# Reshaping a nanobody interface with Pcc1

The starting design was a 115-residue nanobody (VHH) set against a strand and an adjoining loop of the archaeal transcription factor Pcc1.

Target sequence: MITCTLEISENVGELYKVFLSEKLQSDRASCRMTKGRTLKFEIEAKDPVSMRAFTNSILRIIETHEKISRVK

Starting nanobody: EVQLVESGGGLVQAGESLRLSCAASGSVLFNSLMGWYRQPPGKQREGVAAIRGIDNTEYAESVKGRFAISKANAKNTVYLQMNSLRPEDTAVYYCKVRFLGRDYWGQGTQVTVSS

Predicted starting complex, target first:
């Protein structure tokens, strides 16, 4: 079991709403997302490959949101 | 911290249906193992149904075909649909979530099925 914590300090409220609509499905990883001063993701995964895949999914969603925000 | 609150319990007649809800607050859970347990009067707590993700479900043999567990990720809520209720289904029903090696339990909701 591998654990990882991701914290994001920008666009917390907007990103929280984005992730509420996301499924973030995985057979090999689970996650707890908490909104506070930061948006915090606490992740548990079976192995390093599963952790990398799950964290990449989170980061891709954030990247997409940043692109949309710049266009505005 | 995850806080769990059950609702939907009550008194019903045999053959009727109830739907239990368990709402998680404080955090949003993705792919966590969630489940329903029950403690019948004078008996030990027993597992009823469990779900991981959207479609990985397990049921106790005594409730298969009558009970259905489901989960709404965006609402952070798990449901237990209980059909064709029997007097032996009378119990306090508890919601449980497992995450990072810890179990989080709700306060329980009473379900009473009369003849």
């Amino acid at each position: 079991m591998i654990t990882c914590t991701l914290e994001i300090s920008e666009n917390v409220g907007e990103l929280y709403k984005v992730f509420l609509s996301e499924k973030l499905q995985s057979d090999r990883a689970s996650c707890r997302m908490t909104k506070g001063r930061t948006l915090k993701f606490e992740i548990e995964a079976k192995d390093p490959v599963s952790m990398r895949a799950f964290t990449n999914s989170i980061l891709r969603i954030i990247e997409t949101h940043e692109k949309i925000s710049r266009v505005k | 911290e995850v806080q769990l609150v059950e609702s939907g319990g009550g008194l019903v007649q045999a053959g009727e249906s109830l739907r239990l809800s368990c709402a998680a607050s404080g955090s949003v859970l993705f792919n966590s193992l969630m489940g329903w347990y029950r403690q019948p009067p004078g008996k030990q707590r027993e597992g009823v149904a469990a779900i991981r993700g959207i479609d990985n479900t397990e049921y106790a043999e005594s409730v298969k075909g009558r009970f259905a567990i489901s989960k709404a990720n965006a609402k952070n809520t798990v449901y237990l649909q209980m059909n064709s209720l029997r007097p032996e289904d009378t119990a306090v029903y508890y919601c449980k979530v497992r995450f990072l090696g810890r179990d989080y339990w709700g306060q329980g909701t009473q379900v009473t099925v009369s003849s």

Residues are numbered sequentially along each chain, not by an antibody scheme. Every structure and binding effect here was computed, and would take experiments to confirm.

CDR1 ran alongside the target strand, with binder Val28 and Phe30 making backbone-to-backbone hydrogen bonds to target Met33 and Cys31, respectively. Binder Asn31 reached toward the target loop, where Ile54 of CDR2 also touched. From CDR3, Phe99 and Leu100 lay across the target's strands, and Tyr104 hydrogen-bonded to target Arg32.

Each mutant was built on the best design so far, called the template, which at first was the starting nanobody.

## 1. N31Y

The binder with N31Y was predicted to be a far weaker hit than the template. Binder Asn31 had hydrogen-bonded to the backbone of target Leu24, Ser26 and Ala29, while resting against Gln25, Ser26 and Ser30. The mutant could not be placed reliably. A compact amide can both donate and accept hydrogen bonds, and a phenol ring probably could not reproduce that arrangement.

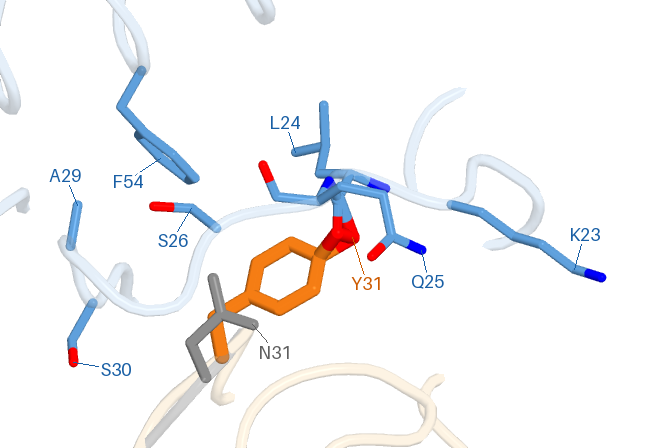
N31Y is shown with the old side chain in gray, the new one in orange, and target residues including Leu24, Ser26 and Ala29 in blue. Each close-up shows one of several predicted models, with close polar atoms joined by dashes; the text counts only contacts that most of the models share.

## 2. F30R

F30R was a large loss for predicted binding. Binder Phe30 had nestled against target Lys23, Leu24, Cys31 and Met33, and with arginine no dependable pose emerged. That patch is largely nonpolar, and its one charged member is positive, so a guanidinium group was likely a poor substitute for the ring.

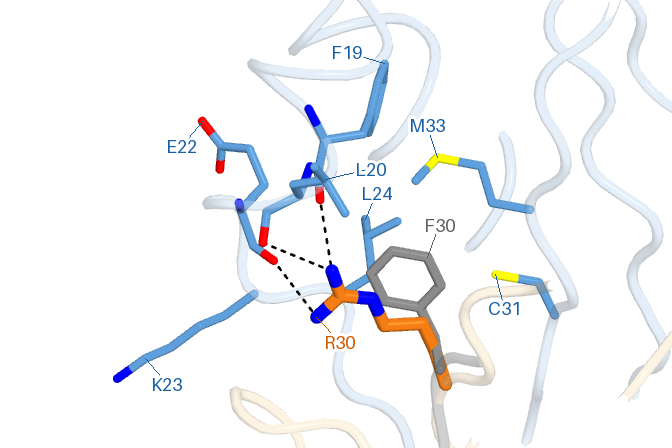
F30R is shown among target residues including Lys23, Leu24, Cys31 and Met33.

## 3. N31W

With N31W, modelled binding to the target got much worse. The asparagine's bonds to the target backbone gave way to an uncertain placement of the nanobody. Tryptophan has a donor of its own, but on a bulky, rigid ring that presumably suited this site no better than tyrosine's.

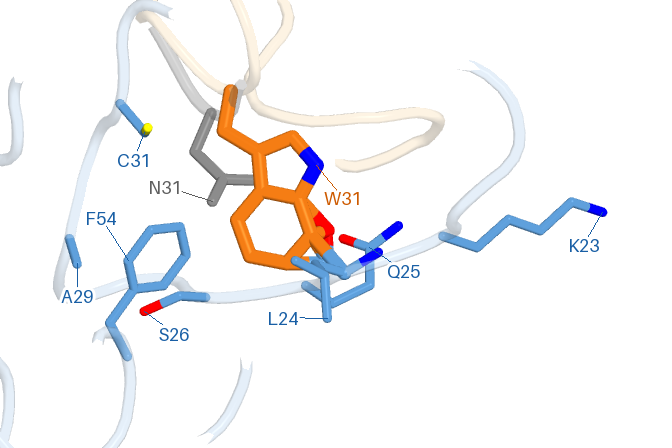
N31W is shown with target residues including Leu24, Gln25, Ser26 and Phe54.

## 4. L100S

Benchmarked against the template, the L100S mutant ranked far lower for predicted binding. Binder Leu100 had leaned on target Thr3 and Glu44, and its backbone had hydrogen-bonded to that glutamate. The serine mutant had no convincing docked position. Although both target residues are polar, their carbon atoms offer a packing surface that serine was probably too small and polar to cover.

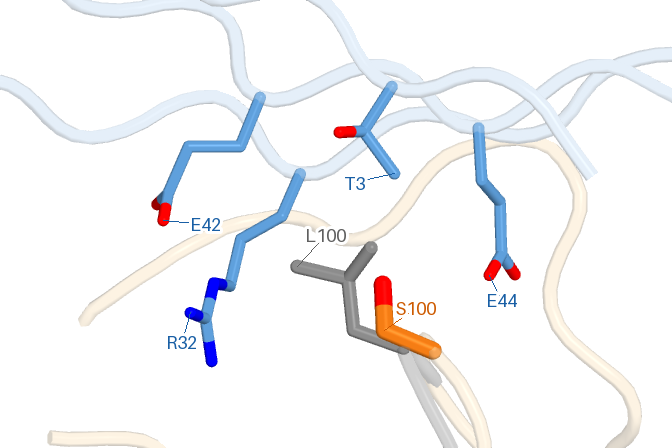
L100S, overlaid on the template's pose, is shown with target Thr3, Arg32, Glu42 and Glu44.

## 5. L29I

The L29I mutant came out as a much weaker predicted hit than the template. Both leucine and isoleucine lay against target Arg32, so the contacts did not explain the drop. One possibility is that branching at the beta carbon disturbed the binder backbone between Val28 and Phe30, the residues paired with the target strand.

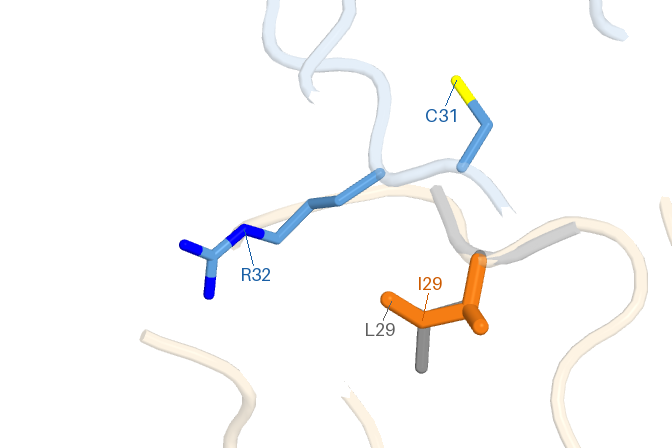
L29I is shown beside target Cys31 and Arg32.

## 6. L100H

L100H was a heavy loss for computed binding. The leucine's contacts with target Thr3 and Glu44 could not be followed into the mutant, whose pose was unreliable. Histidine offers much more bulk than serine yet also fared badly, suggesting that leucine's shape or nonpolar character mattered beyond mere size.

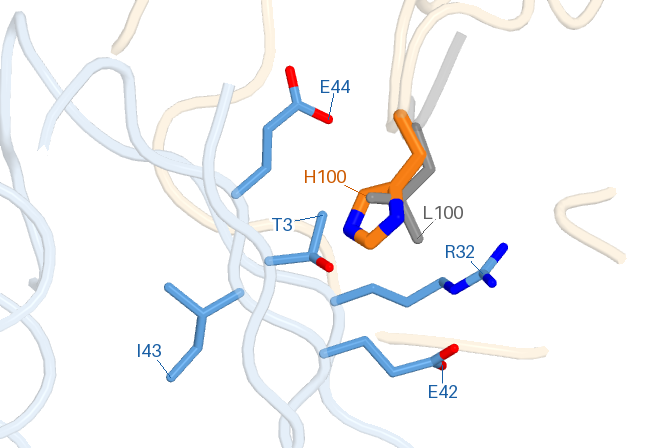
L100H is shown with target residues including Thr3, Glu42 and Glu44.

## 7. G26N

As for G26N, predicted binding stayed about where it was. Binder position 26 only grazed target Thr34 with either residue. Elsewhere, binder Glu1 gained a backbone hydrogen bond to target Arg32, and binder Val2 settled against the same arginine. Meanwhile, binder Ser27 lost its bond to target Thr34, and binder Val28 lost contact with target Leu20. These shifts may have cancelled out, and the replacement was not kept.

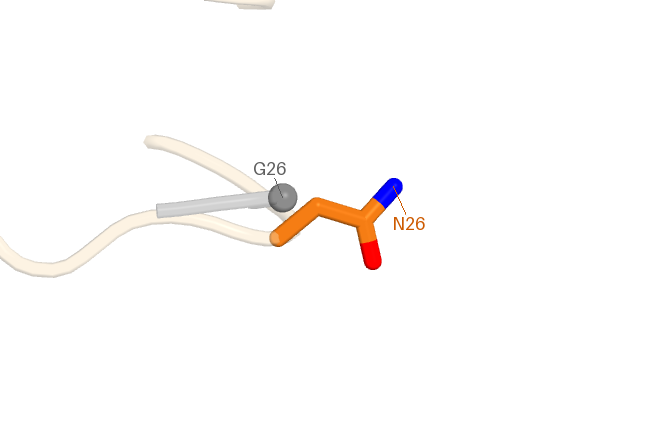
G26N is shown with no target residue near enough to draw.

## 8. G26N and S27N

Against the template, the mutant carrying G26N and S27N ranked far lower for modelled binding. Binder Ser27 had touched target Arg32 and hydrogen-bonded to Thr34, whereas the double mutant could not be positioned with confidence. Since G26N alone had been about neutral, the damage pointed to S27N, at least alongside Asn26. The short hydroxyl may have fitted a spacing that the longer amide could not.

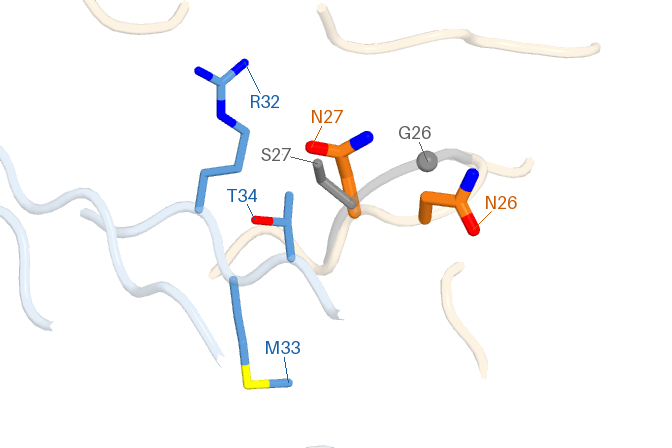
S27N and G26N are shown with target Arg32, Met33 and Thr34.

## 9. N31F and L100N

The binder with N31F and L100N was computed to be a far weaker hit, and its pose was uncertain. Phenylalanine has no side-chain group to take over the bonds from binder Asn31 to the target backbone, and L100N removed the nonpolar side chain next to target Thr3 and Glu44. Either could have hurt, but their effects were not separated.

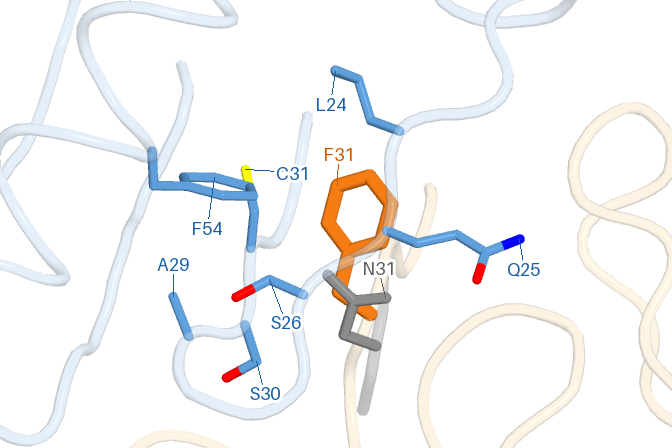
N31F is shown with target residues including Leu24, Ser26, Ala29 and Phe54.

## 10. L29A and I54V

Together, L29A and I54V were a large loss for expected binding. Binder Leu29 had rested on target Arg32, and binder Ile54 on target Gln25. With both shortened, no trustworthy complex emerged. Reduced packing was a plausible cause, though neither replacement was tried alone.

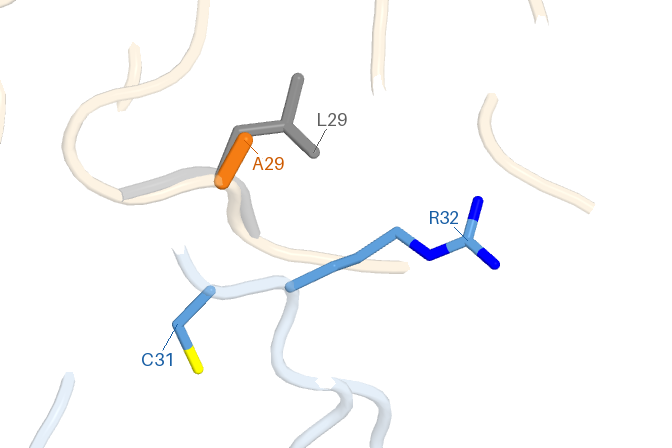
L29A is shown next to target Cys31 and Arg32.

## 11. N31S and F99M

When it came to N31S with F99M, predicted binding got far worse. Binder Phe99 had spread across target Ser30, Cys31, Arg32, Glu42 and Glu44, but the mutant's placement was too doubtful to assign contacts. Flexible methionine may have covered that surface less well than a flat ring, and serine may have fallen short of the asparagine's backbone partners. The blame could not be divided between them.

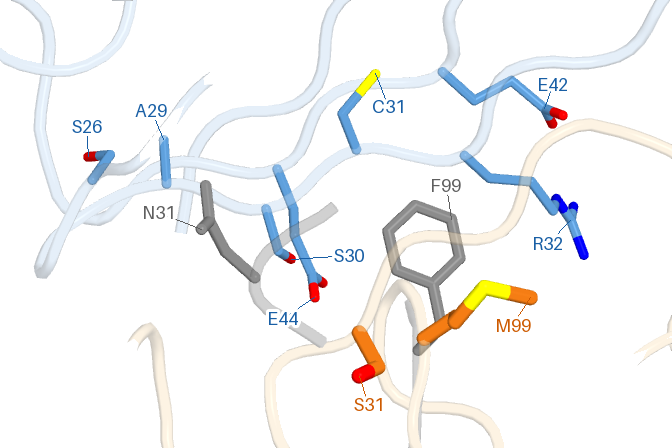
N31S and F99M, overlaid on the template's pose, are shown with target residues including Ser26, Ser30, Arg32 and Glu44.

## 12. D55N

Compared with the template, the D55N mutant ranked higher for predicted binding. Neither residue at this CDR2 position held a steady contact with the target. However, neighbouring binder Ile54 gained packing and a backbone hydrogen bond to target Asp27, and binder Lys75 gained a bond to the backbone of target Leu20. Removing a negative charge may have let CDR2 approach the acidic Asp27 more easily. This mutant became the template.

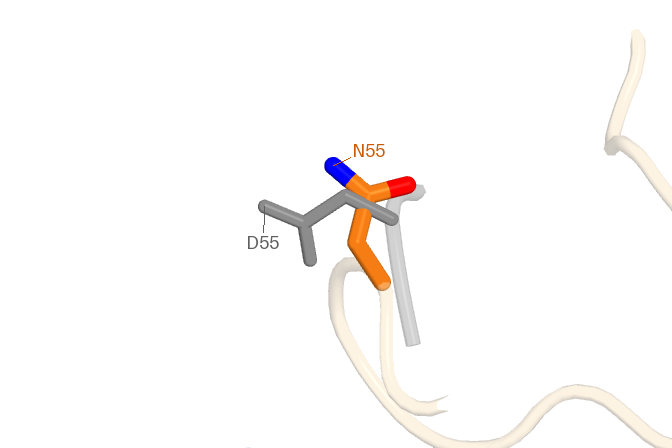
D55N is shown without target residues, as none lay close enough to draw.

## 13. L33E

The binder with L33E was a stronger predicted hit than the template. Binder position 33, in CDR1, had no persistent target contact before or after. The new interaction was a hydrogen bond from binder Asn56 to target Asp27. Glutamate may have influenced how CDR2 sat, though the contacts did not reveal how. L33E was carried forward with D55N.

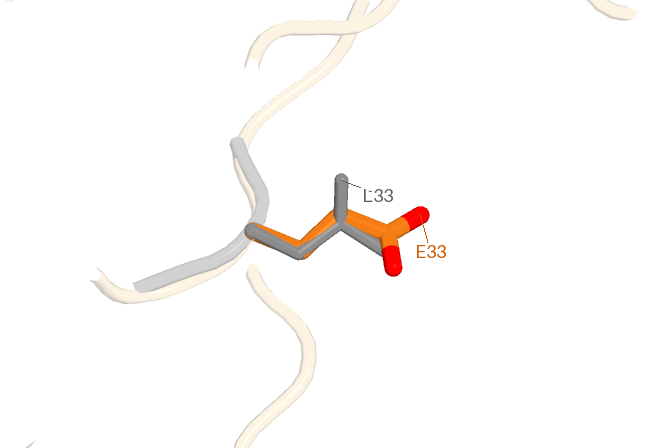
L33E is shown with no target residue in drawing range.

## 14. F99D and G101Q

F99D with G101Q was a loss for modelled binding. In place of the phenylalanine's broad footprint, binder Asp99 touched only target Arg32, forming a salt bridge. Binder Gln101 made a backbone hydrogen bond to target Glu44, which glycine had merely brushed. Between them, binder Leu100 lost its own bond to Glu44 and its contact with target Thr3, and picked up target Arg32 and Glu42. The new polar interactions apparently did not repay the lost aromatic packing, although neither replacement was isolated. The template was unchanged.

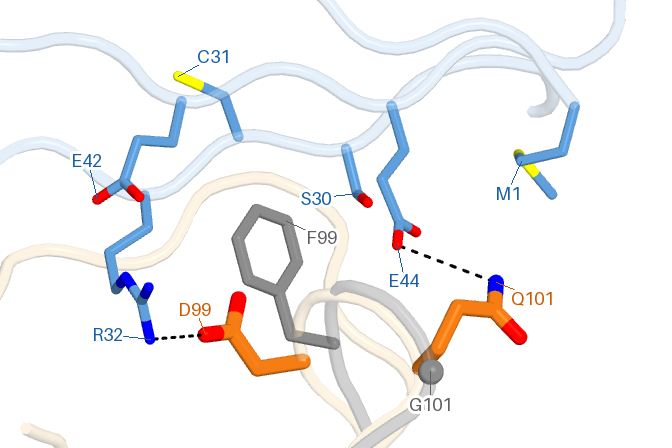
F99D and G101Q are shown with target residues including Ser30, Arg32, Glu42 and Glu44.

## 15. L29F and R102E

With L29F and R102E, computed binding got better. Binder Phe29 lay against target Arg32 as leucine had, while binder position 102 made no lasting target contact in either form. Binder Lys75 lost hydrogen bonds to the backbone of target Leu20 and Glu22, so the contacts offered no clear explanation. An aromatic ring can stack favorably on arginine, and the charge reversal might have eased the approach to that same target residue, but neither replacement could be credited alone. Both joined the template.

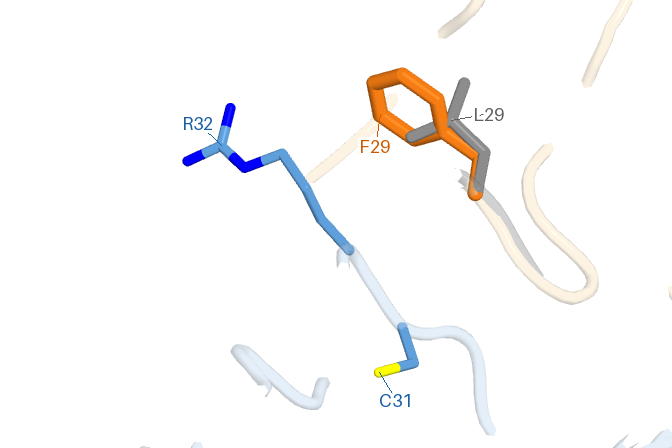
L29F is shown alongside target Cys31 and Arg32.

## 16. F29N

Set against the template, the F29N mutant ranked far lower for predicted binding. Where the ring had packed against target Arg32, binder Asn29 only skimmed Cys31 and Arg32, and binder Ser27 lost its hydrogen bond to target Thr34. A small polar side chain probably gave this stretch of CDR1 too little support, and Phe29 was retained.

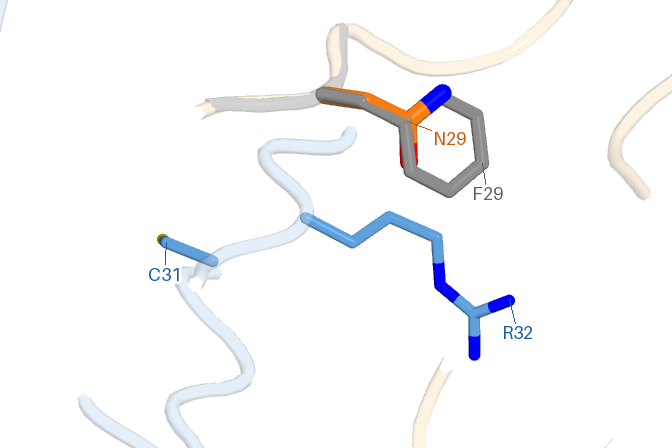
F29N is shown with target Cys31 and Arg32.

## The resulting design and what Pcc1 favors

The best design carried L29F, L33E, D55N and R102E. It ranked far above the starting nanobody for predicted binding, and its interface was modelled with confidence.

Final nanobody: EVQLVESGGGLVQAGESLRLSCAASGSVFFNSEMGWYRQPPGKQREGVAAIRGINNTEYAESVKGRFAISKANAKNTVYLQMNSLRPEDTAVYYCKVRFLGEDYWGQGTQVTVSS

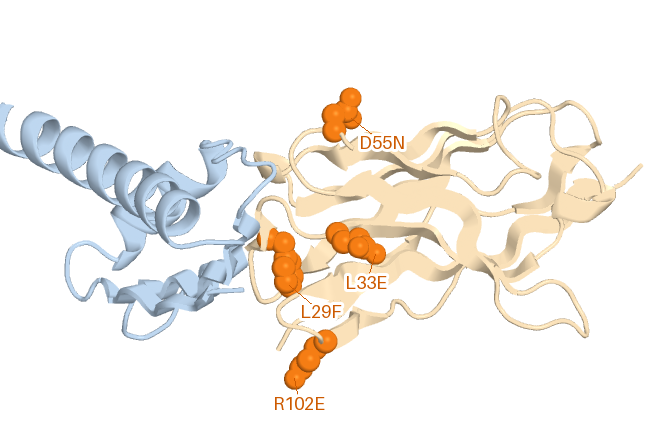
The whole final complex is shown with the target in pale blue, the binder in pale orange, and side chains that differ from the start as orange spheres.

The predictions favor a CDR1 that pairs with the target backbone at Cys31 and Met33. Along that binder loop, they favor a short hydroxyl at 27, phenylalanine at 30 for the nonpolar patch, and asparagine at 31 to bond with the target backbone. Binder position 29 appears to need a sizeable nonpolar side chain without beta branching, such as leucine or phenylalanine, against target Arg32. In CDR3, the favored pair is an aromatic ring at 99 and leucine at 100, covering the target strands around Glu44.

The predictions argue against aromatic residues at binder position 31, arginine at 30, isoleucine or small side chains at 29, and polar replacements at 100. The gains traceable to single replacements came from outside the direct contacts: a neutral amide at binder position 55 and glutamate at 33, each accompanied by new bonding between CDR2 and target Asp27.